User: Which surface of the target, a DUF2384 domain-containing protein from Xanthomonadales, does this nanobody cover?

Target: MNAILNHDYATQFLEDLREPGAAYFSPSAFSSILHISAQRLAELAKVHRTTTTRSPDAEKLQDFLRGAATILAIAVELSGGDRQRAVFWFRNVPLLELDGRTAEQLVADGAAEGVRDYLINLSAGATG

Starting nanobody: EVQLVESGGGLVQAGGSLRLSCAASGSLSSALQSGWYRQAPGKQRVVVASIQNSGTTAYSNSVKGRFTISRDNAKNTVYLQMNSLKPEDTAVYYCWLLDPSLEIYWGQGTQVTVSS

Folding the sequences together gives this model.
């Protein structure tokens, strides 16, 4: 337990995505970790392409970033800190239970809680 | 590392049935999910069936009602029973497995050809 607290991958992951000195998430940090352009990030967040640089704390952008951060943090913890594997899953693995959409698509559509519930159910089933 | 080996593919006439098997080298009981996807010539691969560790199943709309996924943890094997086969089901079928660390494994595939 105490070694896990010193290797809390989700906590460190979330801190790396926060804008330094701010209470909001950095759009540029998200673009970097997802390996997408600022324009693609704006498309996913359903904001204008310039919002990621001119208004990084915009509520609609931050809603997407918070949803993505929530799901990615769970995935990073499950992967044992392998951020590349977590991101690959987030962007590429279709979730048949959720109409074949990826976690990325679902978060972009405002359905982050559905993805969270999916991961919880998968983890609970593994104990049976 | 998990290895997956598919079998049971072949040539079948429309309306026929096939049962695919996927033998896993690792424990299926520890996997979060396993399932099947297929890739038809010239098309992108599509996930068609999944089964969670809990036993919960899901299917794509194109196969729902015709295909049944199941698994046998004692044999470390996942099955896909394919009934009422159509020419559009022609594809290479691949087994896949998602482990608890979100790593995805898949096999080399087995060809299914449905003649009209």
């Amino acid at each position: 337990m105490n070694a896990i607290l010193n290797h809390d991958y989700a906590t460190q992951f979330l801190e790396d995505l926060r804008e330094p000195g701010a209470a909001y998430f950095s759009p540029s940090a998200f673009s970097s970790i997802l390996h997408i352009s600022a324009q693609r990030l704006a498309e996913l967040a359903k904001v204008h392409r310039t919002t990621t640089t001119r208004s990084p704390d915009a509520e609609k952008l931050q809603d997407f970033l918070r949803g993505a951060a929530t799901i990615l943090a769970i995935a990073v913890e499950l992967s044992g800190g392998d951020r590349q594997r977590a991101v690959f899953w987030f962007r590429n693995v279709p979730l048949l239970e959720l109409d074949g959409r990826t976690a990325e698509q679902l978060v972009a559509d405002g359905a982050a809680e559905g993805v969270r519930d999916y991961l919880i159910n998968l983890s609970a089933g593994a104990t049976g | 590392e998990v290895q997956l080996v598919e079998s049971g593919g072949g040539l079948v006439q429309a309306g026929g049935s096939l049962r695919l098997s996927c033998a896993a080298s690792g424990s299926l009981s520890s996997a979060l999910q396993s399932g099947w996807y297929r890739q038809a010539p010239g098309k992108q691969r599509v996930v068609v069936a999944s089964i969670q560790n809990s036993g919960t199943t899901a299917y794509s709309n194109s196969v729902k009602g015709r295909f049944t996924i199941s698994r046998d943890n004692a044999k470390n094997t996942v099955y896909l029973q394919m009934n009422s086969l159509k020419p559009e089901d022609t594809a290479v079928y691949y087994c896949w497995l998602l482990d608890p660390s979100l790593e995805i494994y898949w096999g080399q595939g087995t060809q299914v050809t449905v003649s009209s």

Expert: It covers helical target residues including L78, R85, W89, Y118 and L122, and a loop bearing V93, P94, L96 and E97. All structures and binding effects here are predicted, not measured. Numbering is sequential along each chain, not an antibody scheme. Each candidate is compared with the parent sequence, the best design so far.

User: What do the nanobody changes L32G, A58V and Y59M do?

Expert: They are expected to hurt badly. Glycine in CDR1 gives up most of leucine's packing against target L122, which may loosen that patch. In CDR2, valine still meets target L96 and E97, while methionine loses a faint contact with L96.

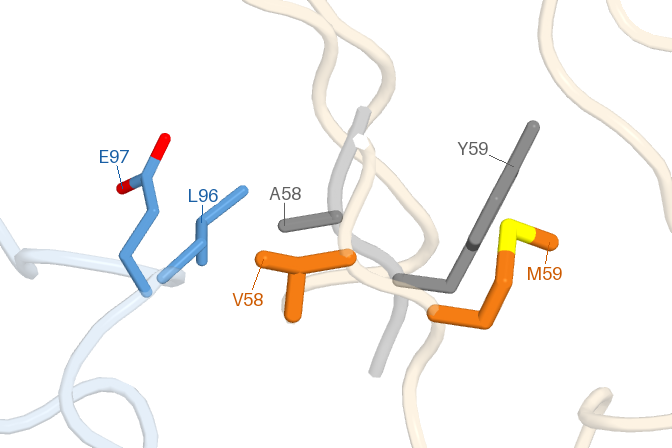
A58V and Y59M near target L96 and E97, with old side chains gray, new ones orange and target residues blue. In every panel, a dashed line is a polar contact in that particular model; a bond that most other predictions lack is treated as absent in the text.

User: And S50E with S101P?

Expert: This pair is expected to hurt greatly, leaving no reliable binding arrangement. Glutamate may be repelled by nearby target E97, and proline removes the CDR3 serine that hydrogen-bonds to target R85.

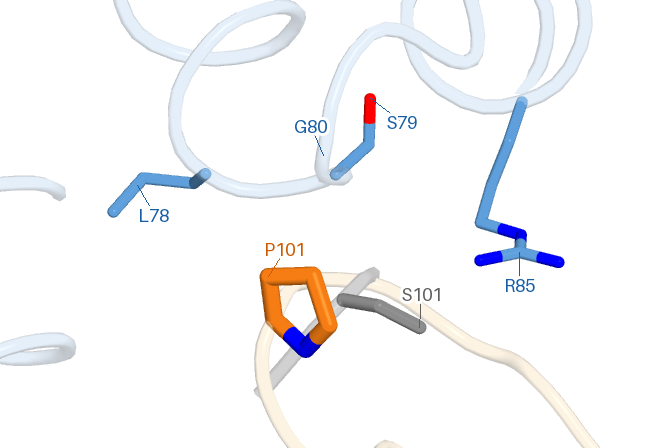
S101P beside target L78, S79 and R85.

User: What about Q52R, S54N and S101R?

Expert: Together they are expected to help, and this becomes the parent sequence. Binder R52 replaces a hydrogen bond to target E97 with a salt bridge, bonds to target N121 and stays against L122. Binder N54 meets target T127, and R101 makes a backbone hydrogen bond with target R85. Charge pairing plausibly contributes, though no change is isolated.

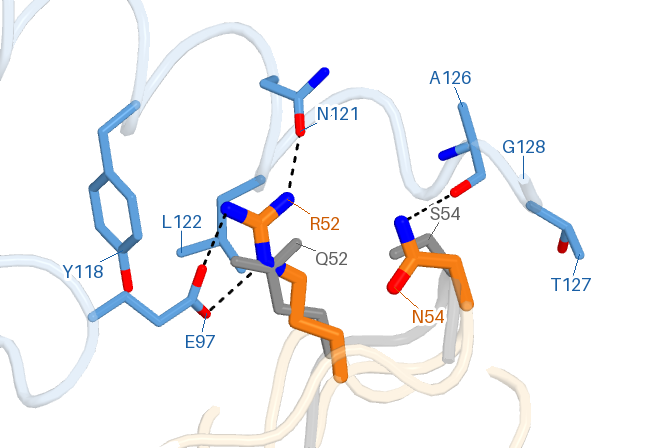
Q52R and S54N with target E97, N121, L122 and T127.

User: How do R52D and Y59N fare?

Expert: They are expected to hurt severely, and the nanobody's placement becomes uncertain. Aspartate swaps the positive partner of target E97 for a presumably repellent charge; the lost tyrosine only grazes target L96.

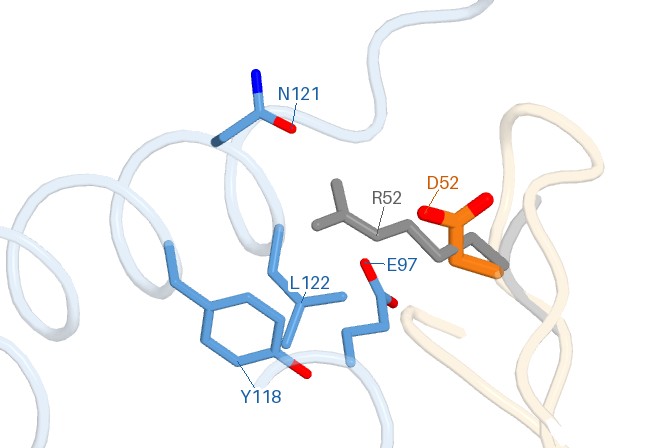
R52D overlaid on the parent's pose, near target E97, N121 and L122.

User: What happens with N54Y and T56R?

Expert: Little difference is expected, so the parent sequence stays. Binder position 54 trades target T127 for G125 and G128, and R56 gains a salt bridge to target E97. The contacts do not explain why no benefit follows.

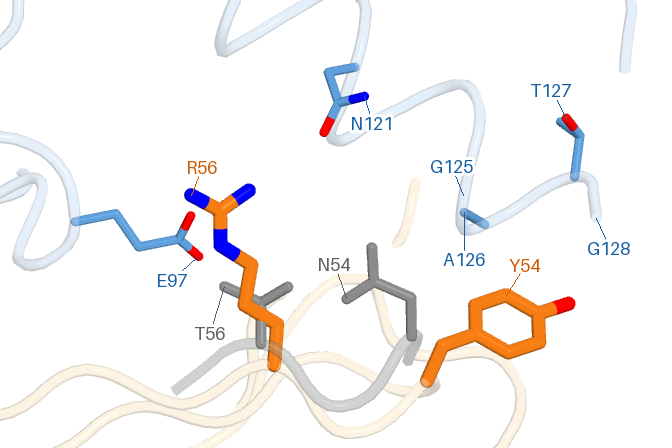
N54Y and T56R near target E97, G125 and G128.

User: And A58F with I104V?

Expert: These are expected to hurt considerably. Phenylalanine still lies against target L96 and E97, and valine meets target V93, but binder R52 loses its bond to target N121. The bulky ring may displace CDR2.

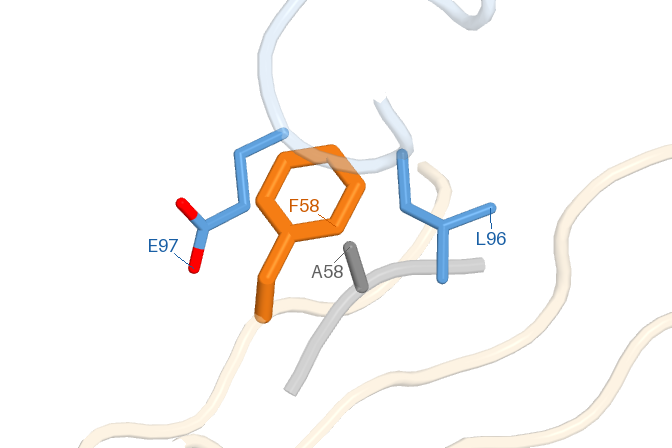
A58F beside target L96 and E97.

User: What of Q33L, N53R and E103Q?

Expert: The expected effect is about neutral, and none is kept. Leucine retains target L122 but forfeits hydrogen bonds to E97 and Y118. Arginine bonds to the backbone of target G125, while glutamine turns the salt bridge with target R85 into a hydrogen bond. Gains and losses may cancel.

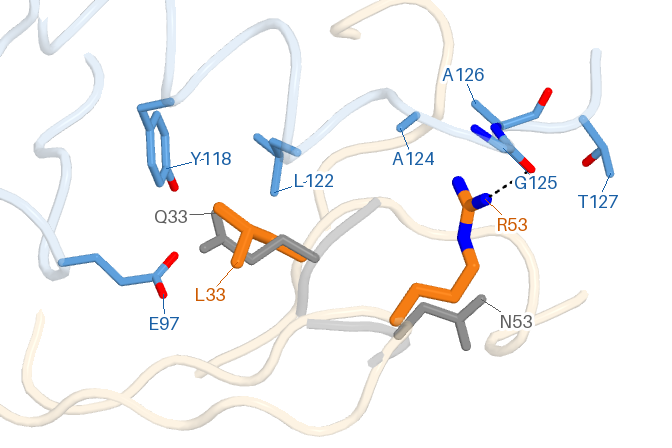
Q33L and N53R among target E97, Y118, L122 and G125.

User: Suppose E103Q comes with T56K instead?

Expert: That combination is expected to help, and both changes carry forward. Lysine reaches target E97 for packing and a salt bridge, where threonine hardly makes contact. Glutamine again hydrogen-bonds to target R85. The new bridge may contribute, but arginine's similar bridge brings no net gain alongside N54Y, so credit is uncertain.

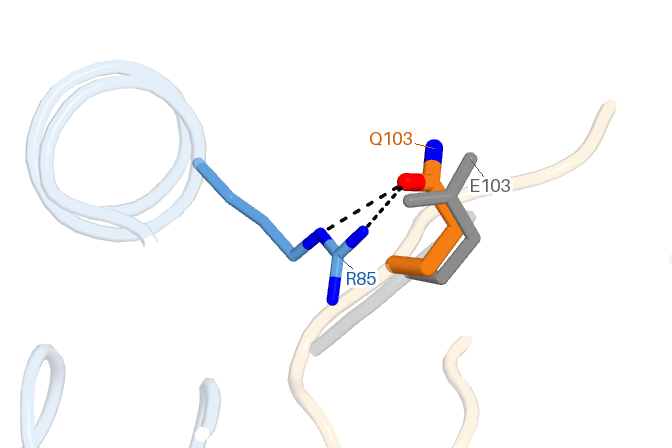
E103Q beside target R85.

User: How about A58M and P100V?

Expert: They are expected to hurt sharply. Methionine keeps alanine's neighbours and valine remains peripheral, but binder K56 loses target E97 and binder R101 loses its bond to target R85. Added bulk or a less constrained CDR3 could shift the fit.

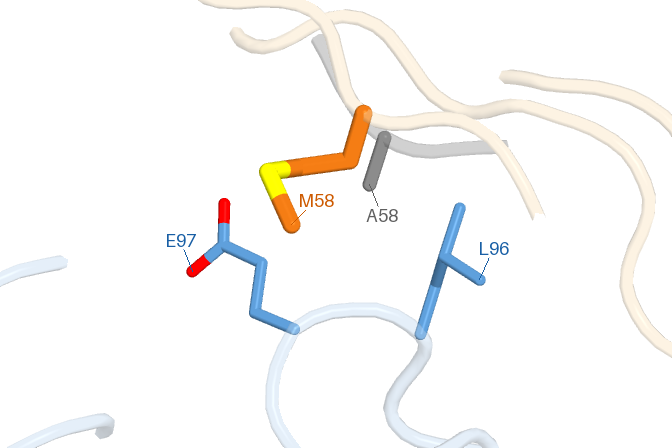
A58M next to target L96 and E97.

User: And S30W with R52Y?

Expert: This candidate is expected to hurt binding greatly, with no dependable model of the complex. Binder S30 only brushes target T127, whereas R52 pairs with target E97. Tyrosine cannot supply that charge, though the large tryptophan may also interfere.

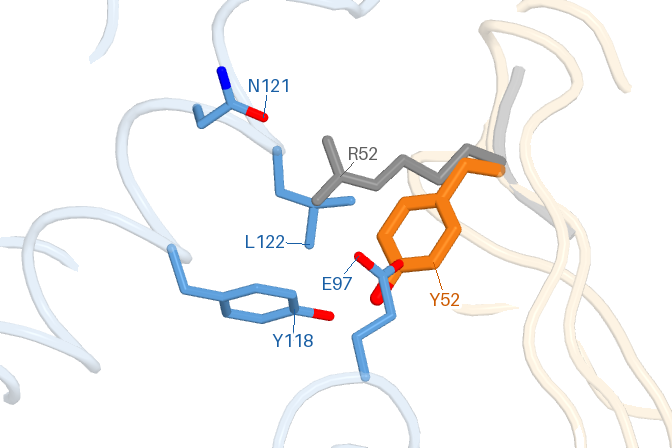
R52Y overlaid on the parent's pose, near target E97, N121 and L122.

User: What do Q33W, A58I and L102M do?

Expert: The trio is expected to hurt badly, and no clear docking emerges. Tryptophan replaces a hydrogen-bond partner of target E97, and isoleucine may crowd target L96. Flexible methionine may fit less well than leucine among target A75, L78, R85 and W89.

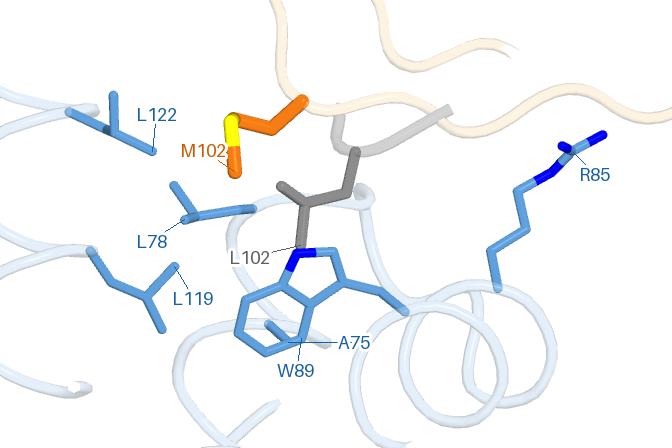
L102M among target A75, L78, R85 and W89.

User: What about S34L and I104Q?

Expert: They are expected to help, and both join the parent sequence. Position 34 has no consistent target contact before or after, and glutamine touches target V93 less than isoleucine does. However, binder W96 now rests against target V93, and binder L98 against target W89. The benefit may be indirect, through a resettling of CDR3.

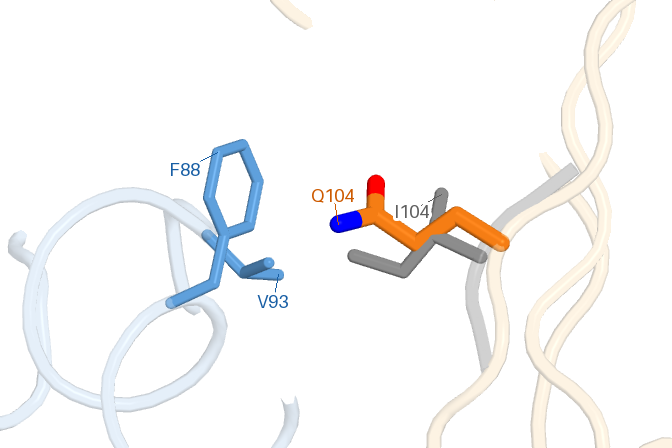
I104Q near target F88 and V93.

User: How do S30P and R101D compare?

Expert: They are expected to hurt substantially. Aspartate removes a like-charge encounter with target R85 and keeps the backbone bond, but loses packing on target S79. Proline drops a marginal contact with target A126, and the packing by binder W96 and L98 disappears. Loop shape may outweigh charge matching here.

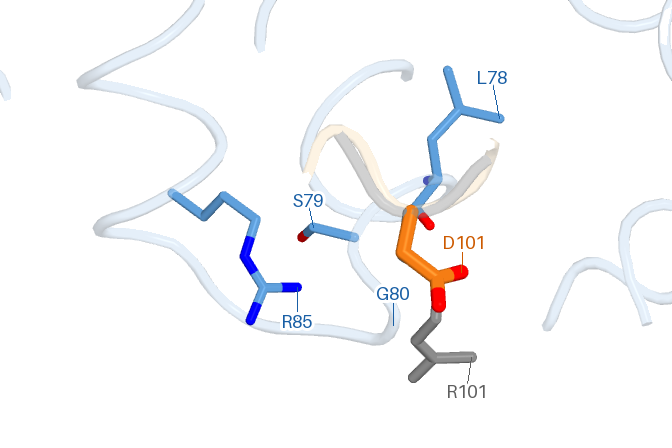
R101D beside target S79 and R85.

User: And A58F with L102R?

Expert: These are expected to hurt severely, leaving the binding mode unresolved. Besides the added bulk at position 58, arginine brings charge toward target A75, L78 and W89, a nonpolar patch bordered by positive R85. That is probably a poor match.

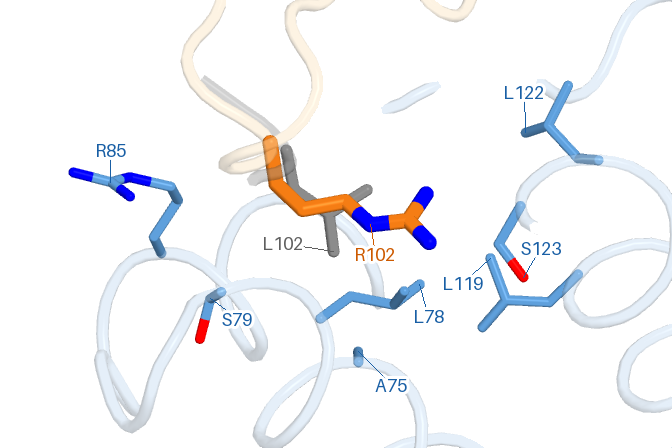
L102R overlaid on the parent's pose, among target A75, L78 and R85.

User: What happens with L32M and R52W?

Expert: The pair is expected to hurt a great deal. Methionine preserves contact with target L122 and A126. Tryptophan spreads across target E97, Y118, N121 and L122 and hydrogen-bonds to E97, but the salt bridge and N121 bond vanish, and binder Q33 loses its packing on target L122. Broader packing apparently cannot compensate.

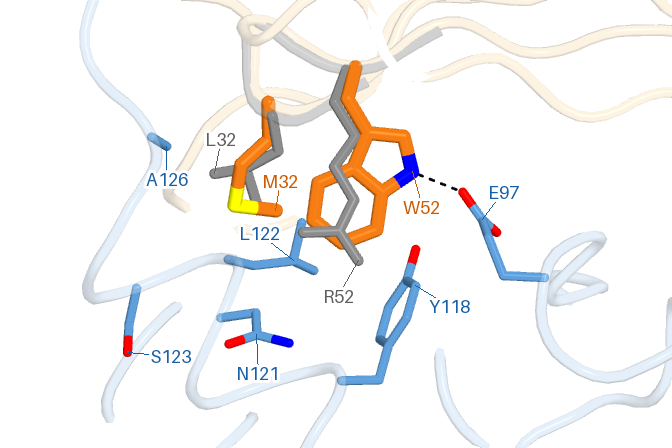
R52W and L32M with target E97, Y118, N121, L122 and A126.

User: What of R52Q and R101L?

Expert: They are expected to hurt heavily, and the complex cannot be modelled with confidence. Glutamine cannot form a salt bridge with target E97, and leucine replaces the arginine beside target S79 and R85. Since the starting nanobody docks with Q52, that reversal alone may not explain the result.

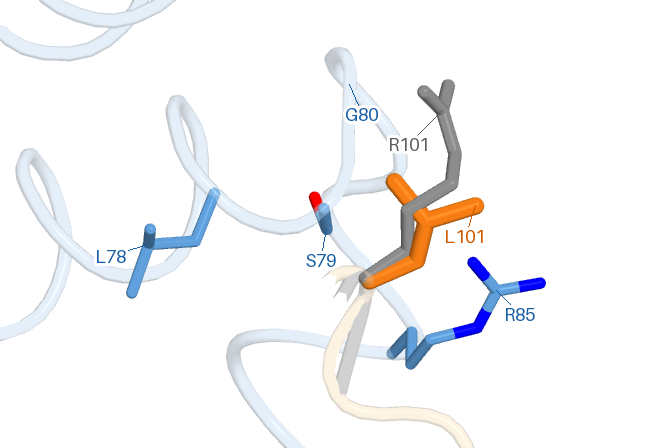
R101L near target L78, S79 and R85.

User: And L32Y, Q33L and A58V?

Expert: Together they are expected to hurt greatly, with no trustworthy placement. Tyrosine may crowd target L122, leucine cannot hydrogen-bond to target E97 or Y118, and valine adds bulk beside target L96. Q33L also appears in a neutral candidate, so it is not necessarily responsible.

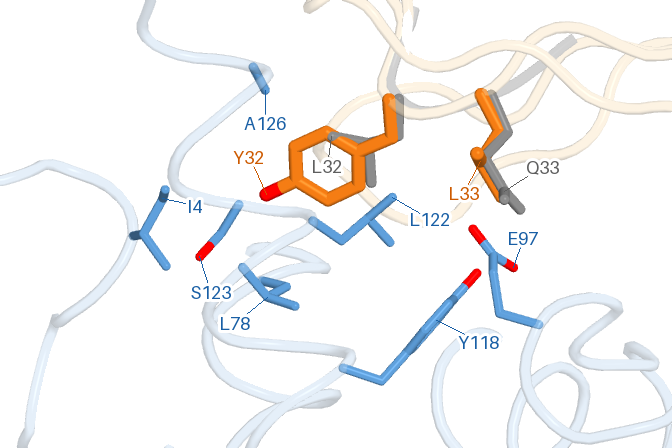
L32Y and Q33L near target E97, Y118, L122 and A126.

User: Which design comes out best overall?

Expert: The one carrying S34L, Q52R, S54N, T56K, S101R, E103Q and I104Q. It is predicted to bind far better than the start, with a confidently modelled interface.

Final nanobody: EVQLVESGGGLVQAGGSLRLSCAASGSLSSALQLGWYRQAPGKQRVVVASIRNNGKTAYSNSVKGRFTISRDNAKNTVYLQMNSLKPEDTAVYYCWLLDPRLQQYWGQGTQVTVSS

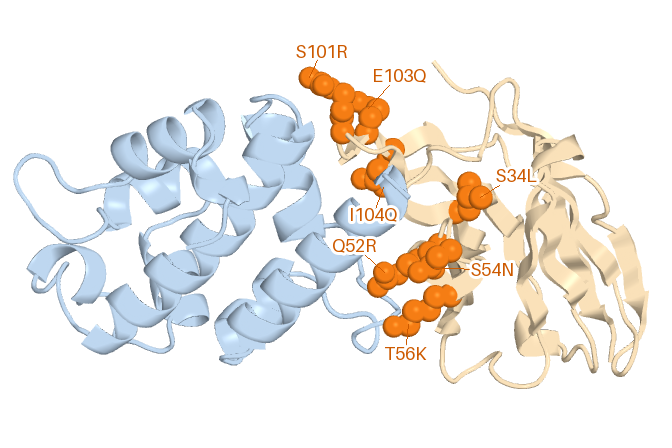
The final complex, with the target pale blue, the binder pale orange and side chains that differ from the start as orange spheres.

User: What does this target want from a binder?

Expert: The predictions favor positive and polar partners around target E97: arginine at binder position 52, lysine at 56 and glutamine at 33. They favor leucine at 32 against target L122, small alanine at 58 beside target L96, and leucine at 102 against target A75, L78 and W89. Binder R101 and Q103 hydrogen-bond with target R85, which appears not to need an acidic partner. Binder Y37, V47, W96 and L98 add aromatic and aliphatic packing along the target's W89 to L96 stretch.

Because the changes come in groups, single-position lessons remain inferences. Still, the predictions argue against replacing binder R52 or R101, enlarging A58, stripping away the L32 side chain, placing acids near target E97, or putting arginine at binder position 102.